Our target is an EthD domain-containing protein from Brachybacterium endophyticum, and the sequence we use may be just one domain of it. The site that concerns us runs along an alanine-rich helix, through a loop and onto a strand.

Here is the target: MFPVSMASSVPQAWNASPRSTPWSNTCADSSAFRFRWVRRNPIRIPGAEPMYRMTILYPMPPDPIAFRHHYLEHHIPLAKKMKGLRRWRLHWLDDDPRDPSPWILVADLCTEDQDAMNRMLASPEGAAARADVATFATQPVQFLRGEEQEVDPS

And here is the starting design, a minibinder of 64 residues: MARRRASSAAEARAELQEALQQLINFIMQIRQFNGPDGKISPSDLKFLEKALRRFRRAARRARQ

A model of the two together, with the target as the first chain:
Amino acid sequence: MFPVSMASSVPQAWNASPRSTPWSNTCADSSAFRFRWVRRNPIRIPGAEPMYRMTILYPMPPDPIAFRHHYLEHHIPLAKKMKGLRRWRLHWLDDDPRDPSPWILVADLCTEDQDAMNRMLASPEGAAARADVATFATQPVQFLRGEEQEVDPS
Amino acid sequence: MARRRASSAAEARAELQEALQQLINFIMQIRQFNGPDGKISPSDLKFLEKALRRFRRAARRARQ
């Protein structure tokens, strides 16, 4: 029932157009995919710990081989200096010259919670990692953040 | 000599474009992480200054 990526569930300033005239419930005012966050009782998922994830979408670069080489040989060692990272997964996306992919890589970085992510990204090591991304990703990189929740498929 | 100068000019133009692109990418990333208030951490400022120095050097070399 929630159409948008999500997306737009960009939480921070997104919706809180704040200073103007907050209305009661101005949900209708913001957008159709905006809804009140429903608080749920904590759910214990067996074998999983709730974490906070940042998913990074890297656009297809002009030289995919150079991108991959830099990422594996230079970026990863640099970014490993960040503290607080609990899980890091890379999804190298398929590409076909007949149907070119808009993305080369989706990276998922997880920390214990949002505060840990914020501290990691604000650290000198986090700034160094972001500065390195600026040297090899020539198009805007998308950064998507939120709570990760695992669902038991059984 | 002329061929050497032409090659050096092409290299200077390429470096200028790379330095400019790096600046643009980093500014866009800072904006994404700092939100609408534009707050920039001291570490981000340090790396931005490094990128600016690279750009300034590349621009000077491209004028030679």
């Amino acid at each position: 029932m929630f159409p948008v990526s999500m997306a737009s569930s960009v939480p921070q300033a997104w919706n809180a157009s704040p200073r103007s005239t907050p209305w009661s419930n101005t949900c209708a005012d913001s957008s159709a995919f905006r809804f009140r966050w429903v608080r749920r009782n904590p759910i214990r998922i067996p074998g999983a710990e709730p974490m906070y994830r940042m998913t990074i979408l890297y656009p297809m670069p002009p030289d995919p081989i150079a991108f991959r080489h830099h990422y594996l040989e230079h970026h990863i060692p640099l970014a490993k200096k960040m503290k607080g990272l609990r899980r890091w997964r890379l999804h190298w996306l398929d590409d076909d010259p007949r149907d070119p992919s808009p993305w080369i890589l989706v990276a998922d970085l997880c920390t214990e919670d949002q505060d840990a992510m914020n501290r990691m990204l604000a650290s000198p090591e986090g700034a160094a990692a972001r500065a390195d991304v600026a040297t090899f990703a020539t198009q805007p990189v998308q950064f998507l953040r939120g709570e990760e929740q695992e669902v038991d498929p059984s | 000599m002329a061929r050497r100068r032409a090659s050096s000019a092409a290299e200077a133009r390429a470096e200028l474009q790379e330095a400019l692109q790096q600046l643009i990418n980093f500014i866009m990333q800072i904006r994404q992480f700092n939100g609408p208030d534009g707050k920039i951490s001291p570490s981000d400022l340090k790396f931005l200054e490094k990128a600016l120095r690279r750009f300034r050097r590349a621009a000077r070399r491209a004028r030679q």

Every structure and every effect on binding you meet here is a computational prediction, with nothing measured. Each candidate makes substitutions in the best binder so far, which we call the incumbent.

We begin with tryptophan in place of Phe26, methionine in place of Phe33 and asparagine in place of Phe47. Predicted affinity stands below that of the starting design. Two phenyl rings are replaced on the binder's first helix and one on its second, but neither design can be placed reliably on the target, so contacts offer no explanation. We keep the starting design.

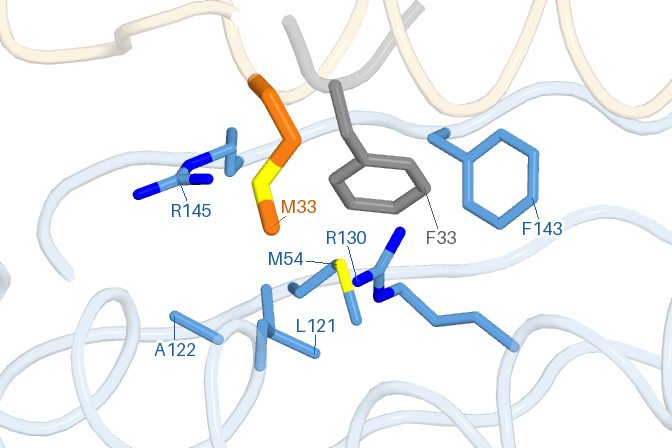
Methionine in place of Phe33, with the old side chain gray, the new one orange and target residues, including Met54, Leu121 and Phe143, blue. Dashes in these pictures mark polar contacts in a single prediction; the description keeps to bonds found in a majority of the models.

Given phenylalanine in place of Ala51, the next candidate is expected to far surpass the incumbent in binding. The binder now takes up a well-defined position, with the new ring on its second helix lying against the target's Ala131, Ala134 and Thr135. Such small side chains plausibly leave a shallow surface that a broad ring can cover and a methyl group cannot. This becomes our incumbent.

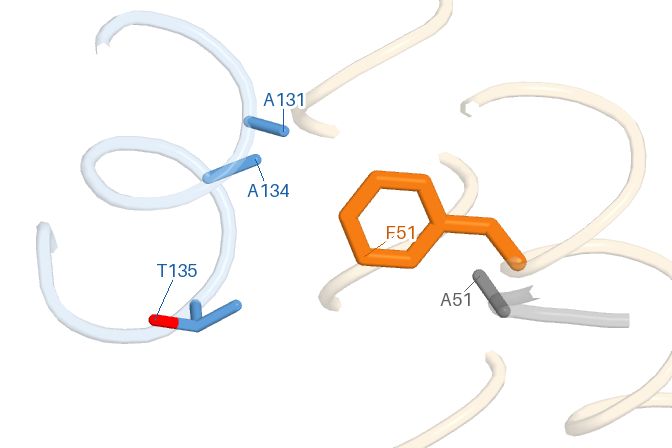
Phenylalanine in place of Ala51, beside target Ala131, Ala134 and Thr135.

Now take leucine in place of Asn25, with tyrosine in place of both Phe26 and Phe47. In the prediction, this seems to hurt binding. The binder's Asn25 hydrogen bonds to the target backbone at Ala134 and Ala137, and also to Gln139. Leucine cannot do that, and rests against the target loop from Thr138 to Pro140. Both tyrosines keep the alanine contacts of the rings they replace. The lost hydrogen bonds are a reasonable suspect, though the added hydroxyls may also cost something.

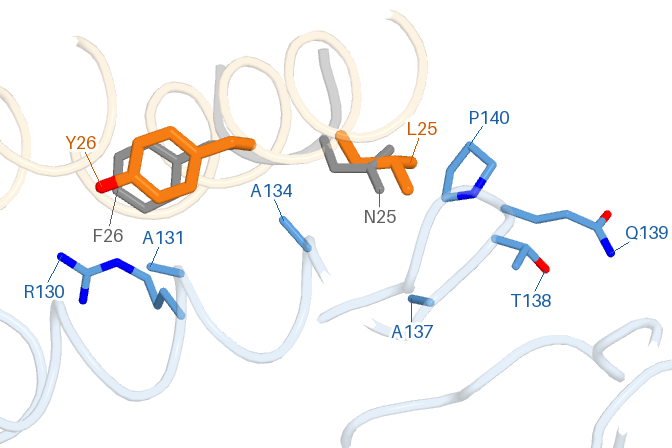
Leucine in place of Asn25 and tyrosine in place of Phe26, with target Ala131, Ala134 and Ala137 through Pro140.

With tyrosine in place of both Asn25 and Phe33, the binder is predicted to hold the target far less tightly. In the incumbent, Phe33 nestles among the target's Met54, Leu121, Arg130 and Phe143, whereas this candidate finds no convincing fit. A hydroxyl may crowd that pocket, or a ring at 25 may disrupt the backbone bonds.

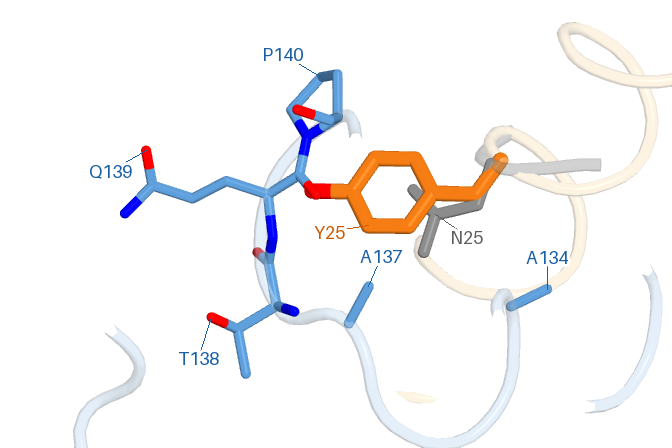
Tyrosine in place of Asn25, near target Ala134, Ala137 and Gln139.

Next come methionine in place of Phe33, arginine in place of Ser43 and leucine in place of Phe51. Computed affinity falls far below the incumbent's, and the binder's position becomes uncertain. Two rings that lay against the target are gone, and a long, charged side chain replaces a serine that only grazed it. Any of these could contribute.

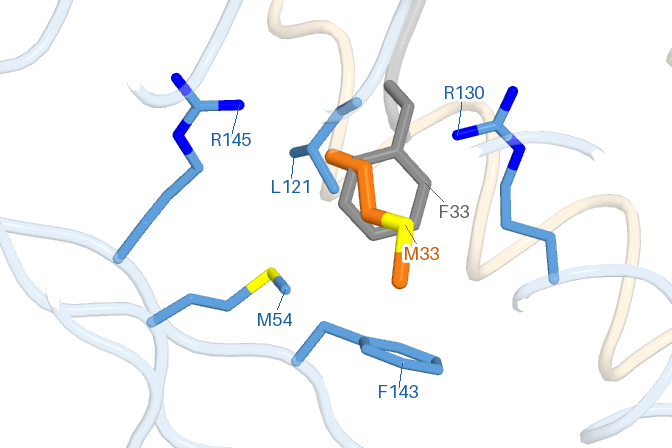
Methionine in place of Phe33, among target Met54, Leu121, Arg130 and Phe143.

Given alanine in place of Ser43, the candidate is expected to bind about as well as the incumbent. Either side chain just brushes the target's Ser123, Pro124 and Ala127, and only a faint contact with Ala122 disappears. The hydroxyl apparently adds little at this edge of the interface. With no clear gain, serine stays.

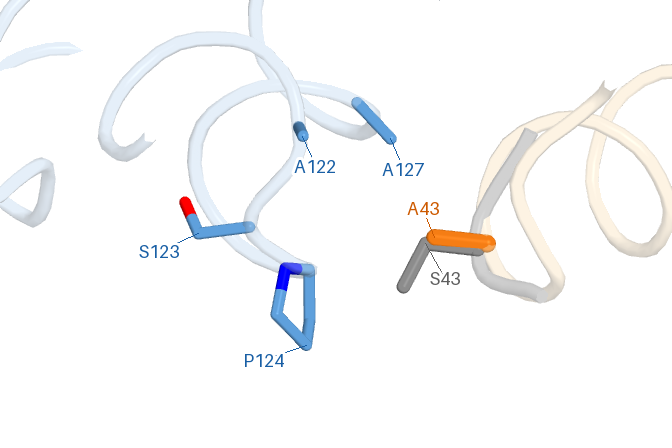
Alanine in place of Ser43, near target Ser123, Pro124 and Ala127.

Consider glutamine in place of Asn25 together with leucine in place of Asp44. The pair seems to hurt modelled binding. Glutamine, one carbon longer, bonds to the target backbone at Val141 and gives up Ala134 and Ala137. Leucine touches the target's Ala127 and Arg130, but forfeits the salt bridge that Asp44 makes with that arginine. The new contacts apparently fail to repay those lost.

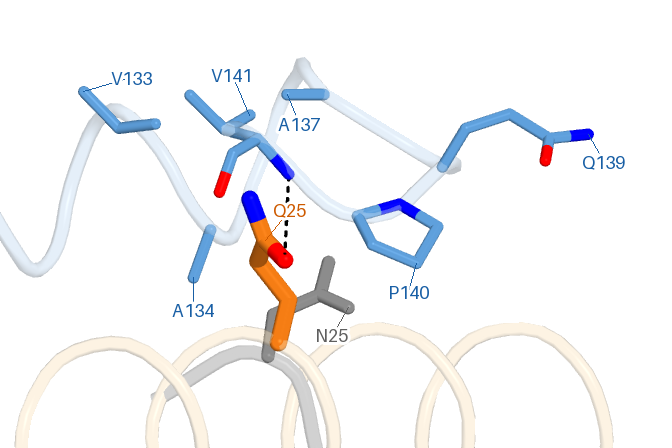
Glutamine in place of Asn25, with target Ala134, Ala137 and Val141.

With aspartate in place of Gln29, leucine in place of Ser43 and tyrosine in place of Phe51, the modelled binder appears to bind much less tightly. The incumbent's Gln29 hydrogen bonds to the backbone of target Arg130 and leans on Phe143. We have no trustworthy arrangement for the candidate. Burying a charge at 29 or a hydroxyl at 51 could be costly, as could extra bulk at 43.

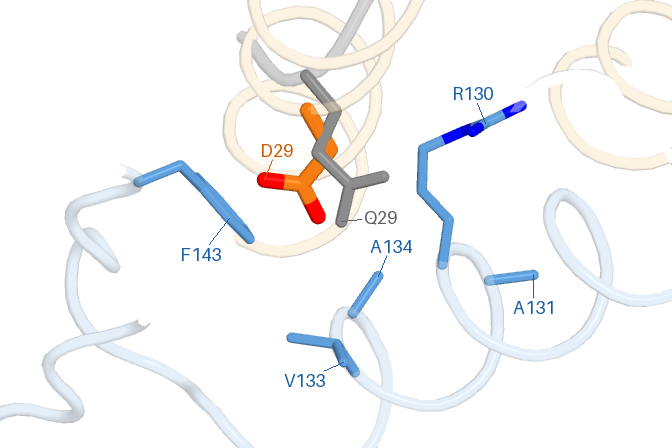
Aspartate in place of Gln29, near target Arg130, Ala134 and Phe143.

Now we put asparagine in place of Asp44. Predicted affinity stands below that of the incumbent. This is a clean comparison, because asparagine has nearly the same shape without the charge. The salt bridge to target Arg130 becomes a hydrogen bond, and although the binder's Phe26 gains a contact with that arginine, the result suggests that the charge itself is valuable.

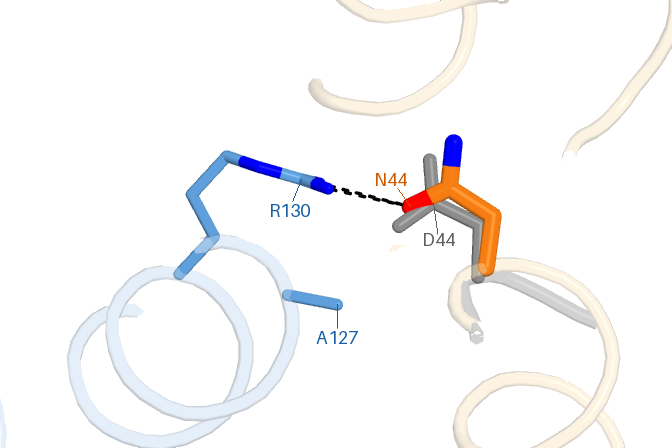
Asparagine in place of Asp44, beside target Ala127 and Arg130.

Given threonine in place of Asn25 and tryptophan in place of Phe33, we expect binding to fall far short of the incumbent's. The binder shifts on the target. Threonine still touches target Ala134 but makes none of asparagine's hydrogen bonds. Tryptophan lies against the target's Leu121 and Ala122, without the old contacts to Met54, Arg130 and Phe143. It may be too large for the pocket, though either substitution could drive the loss.

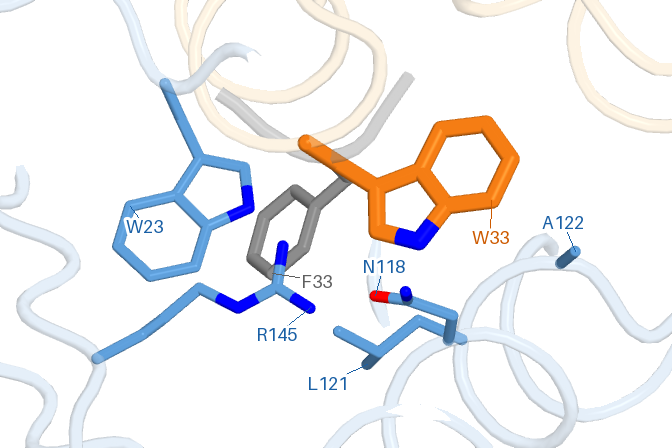
Tryptophan in place of Phe33, with the old binder overlaid on the new pose, near target Trp23, Leu121 and Ala122.

Here is threonine in place of Ser41, along with isoleucine in place of Phe51. The computed verdict is that binding suffers badly, and no reliable complex emerges. Ser41 sits in a binder loop and scarcely reaches target Ala122, while Phe51 covers three residues of the target helix. That makes the missing ring the likelier cause, without proving it.

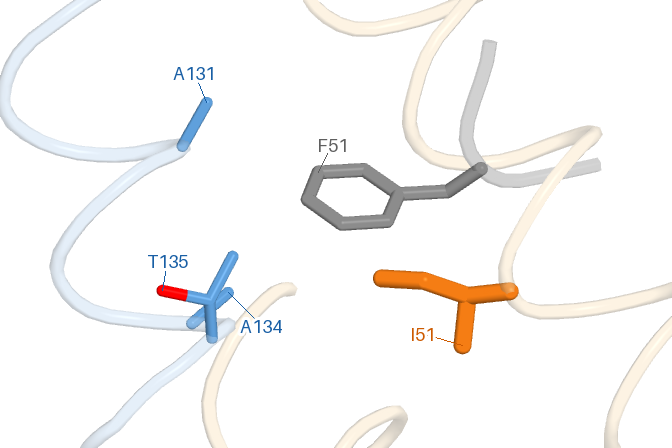
Isoleucine in place of Phe51, with target Ala131, Ala134 and Thr135.

With leucine in place of Phe51 and nothing else changed, the binder is predicted to bind far less tightly. Losing the ring over the target's Ala131, Ala134 and Thr135 is enough to leave it without a settled position. Leucine is hydrophobic too, so this patch seems to need the reach or flat face of phenylalanine.

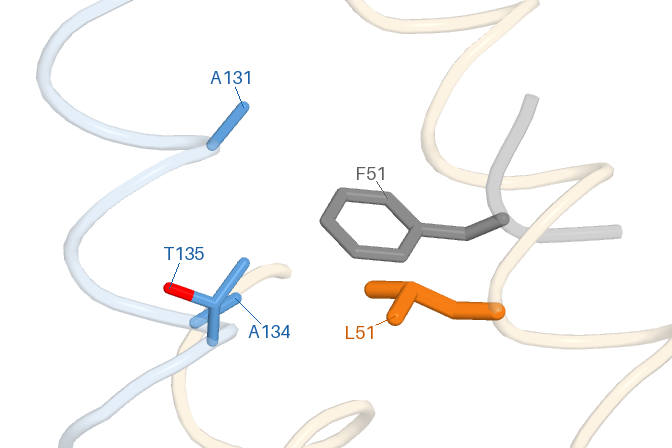
Leucine in place of Phe51, beside target Ala131, Ala134 and Thr135.

Next we have tryptophan in place of Phe33 and tyrosine in place of Phe51. Modelled affinity lands far below the incumbent's, with no dependable contacts to inspect. Both positions remain aromatic, so that alone is not enough. Tryptophan may overfill the pocket by target Leu121, and tyrosine's hydroxyl may lack a partner near the alanines.

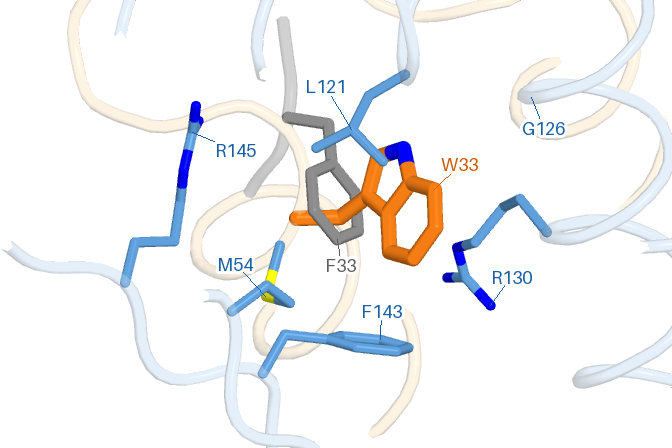
Tryptophan in place of Phe33, among target Met54, Leu121, Arg130 and Phe143.

Given threonine in place of Phe26, the candidate is expected to bind far more weakly than the incumbent. Phe26 reaches from the binder's first helix to the target's Ala131 and Ala134, the same alanines that Phe51 covers. With threonine, the binder no longer docks convincingly. A short, polar side chain probably cannot supply its share of that hydrophobic cover.

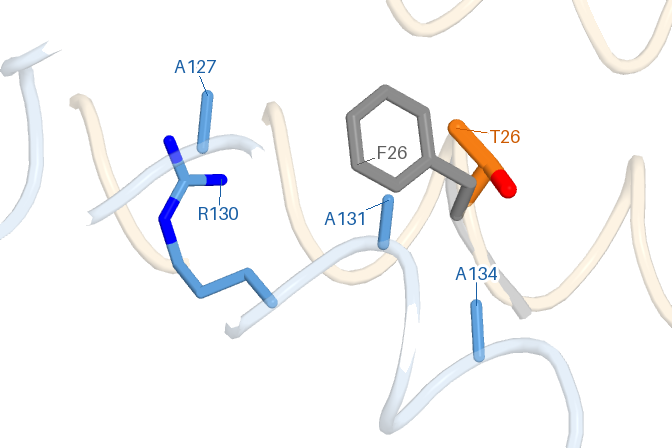
Threonine in place of Phe26, overlaid on the incumbent's pose, near target Arg130, Ala131 and Ala134.

Take arginine in place of Asp44. This seems to do severe harm to predicted binding. The salt bridge partner of target Arg130 is now itself positive, and the binder loses its defined placement. Repulsion is the natural inference, perhaps with added bulk, and it fits the milder loss with neutral asparagine.

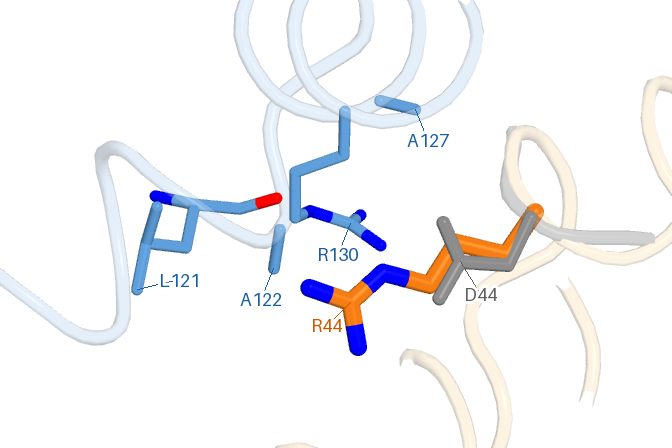
Arginine in place of Asp44, overlaid on the incumbent's pose, near target Ala127 and Arg130.

With alanine in place of Gln29 and isoleucine in place of Phe33, the binder is predicted to bind more tightly. Alanine gives up the backbone hydrogen bond but still touches the target's Arg130 and Phe143, and isoleucine keeps the ring's neighbours in the pocket. Elsewhere, the binder's Gln21, Phe26 and Met28 gain contacts with target Thr138, Arg130 and Pro140, respectively. Smaller side chains may let the first helix settle closer, though we cannot credit either alone. Both join Phe51 in the new incumbent.

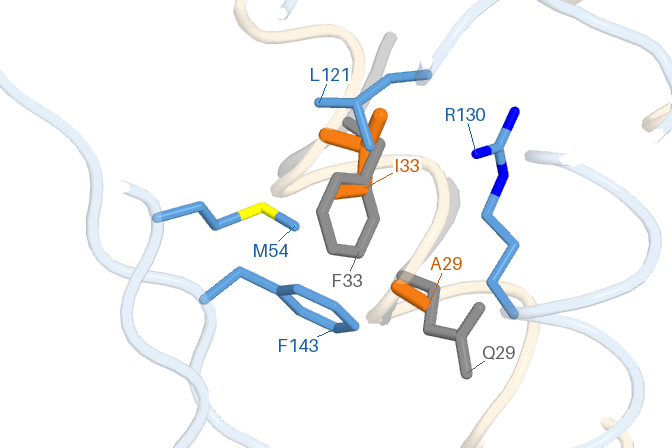
Isoleucine in place of Phe33 and alanine in place of Gln29, with the old binder overlaid on the new pose, among target Met54, Leu121, Arg130 and Phe143.

Now come threonine in place of Ile24, serine in place of Met28 and glutamate in place of Arg56. Predicted affinity stands above that of the incumbent. Position 24 still only skims target Pro140, position 28 still rests on it, and position 56 has no lasting contact with the target before or after. The contacts do not explain the gain, but all three substitutions are carried forward.

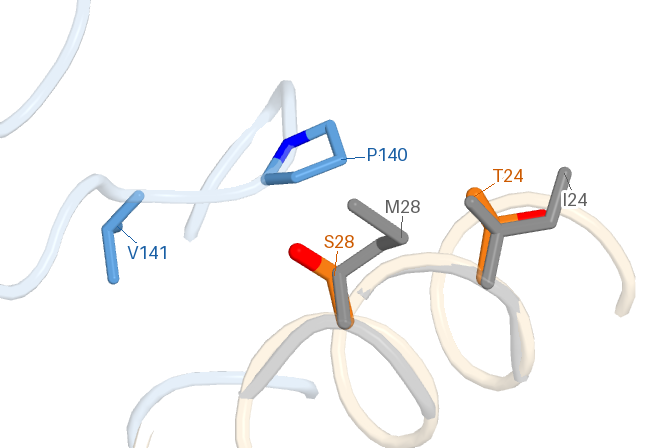
Serine in place of Met28 and threonine in place of Ile24, beside target Pro140 and Val141.

Given tyrosine in place of Asn25 and serine in place of Phe26, the candidate is expected to fall far short of the incumbent in binding. It removes both the amide that bonds to the target backbone and the ring lying on target Arg130, Ala131 and Ala134. No clear docking remains, which agrees with earlier candidates altered at these positions.

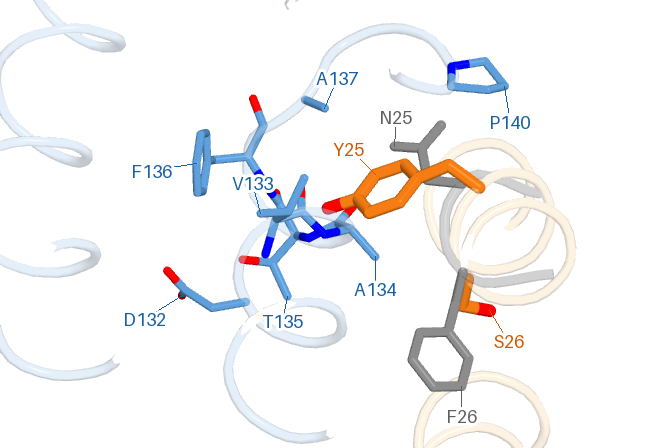
Tyrosine in place of Asn25 and serine in place of Phe26, overlaid on the incumbent's pose, near target Ala134, Thr135 and Ala137.

Our best design therefore carries Thr24, Ser28, Ala29, Ile33, Phe51 and Glu56. It has a confidently modelled interface and is predicted to bind far better than the starting design.

Its sequence is: MARRRASSAAEARAELQEALQQLTNFISAIRQINGPDGKISPSDLKFLEKFLRRFERAARRARQ

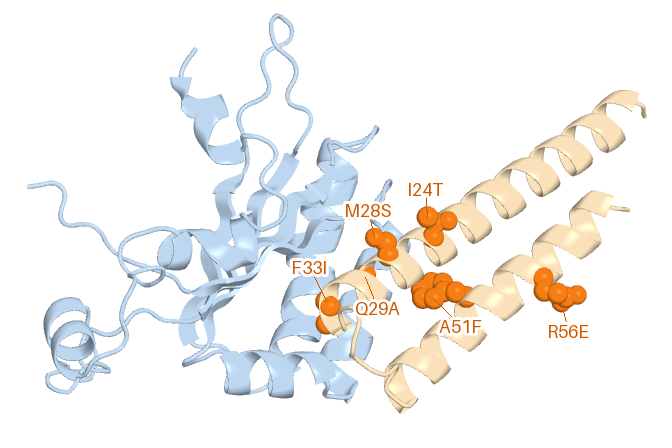
The whole final complex, with the target pale blue, the binder pale orange and side chains that differ from the start as orange spheres.

So what does this target want? The predictions favor phenylalanine at binder positions 26 and 51, covering the target helix around Ala131 and Ala134, and a negative charge at 44, facing Arg130. Single substitutions support each of those choices. They also favor keeping the binder's Asn25 for its hydrogen bonds to the target backbone, and Phe47 over target Ala127, Ala128 and Ala131, although that evidence comes from combined changes. The binder's Gln22 bonds to the target backbone at Thr135, and Gln32 does so at Val141 and Phe143, but neither is tested.

Near the target's Leu121 and Phe143, the predictions favor compact, nonpolar side chains, with alanine at 29 and isoleucine at 33 taken as a pair. At 43, serine and alanine serve about equally. What they advise against is losing the ring at 26 or 51 and removing or reversing the charge at 44, and, with less certainty, replacing the asparagine at 25 or putting a larger ring at 33.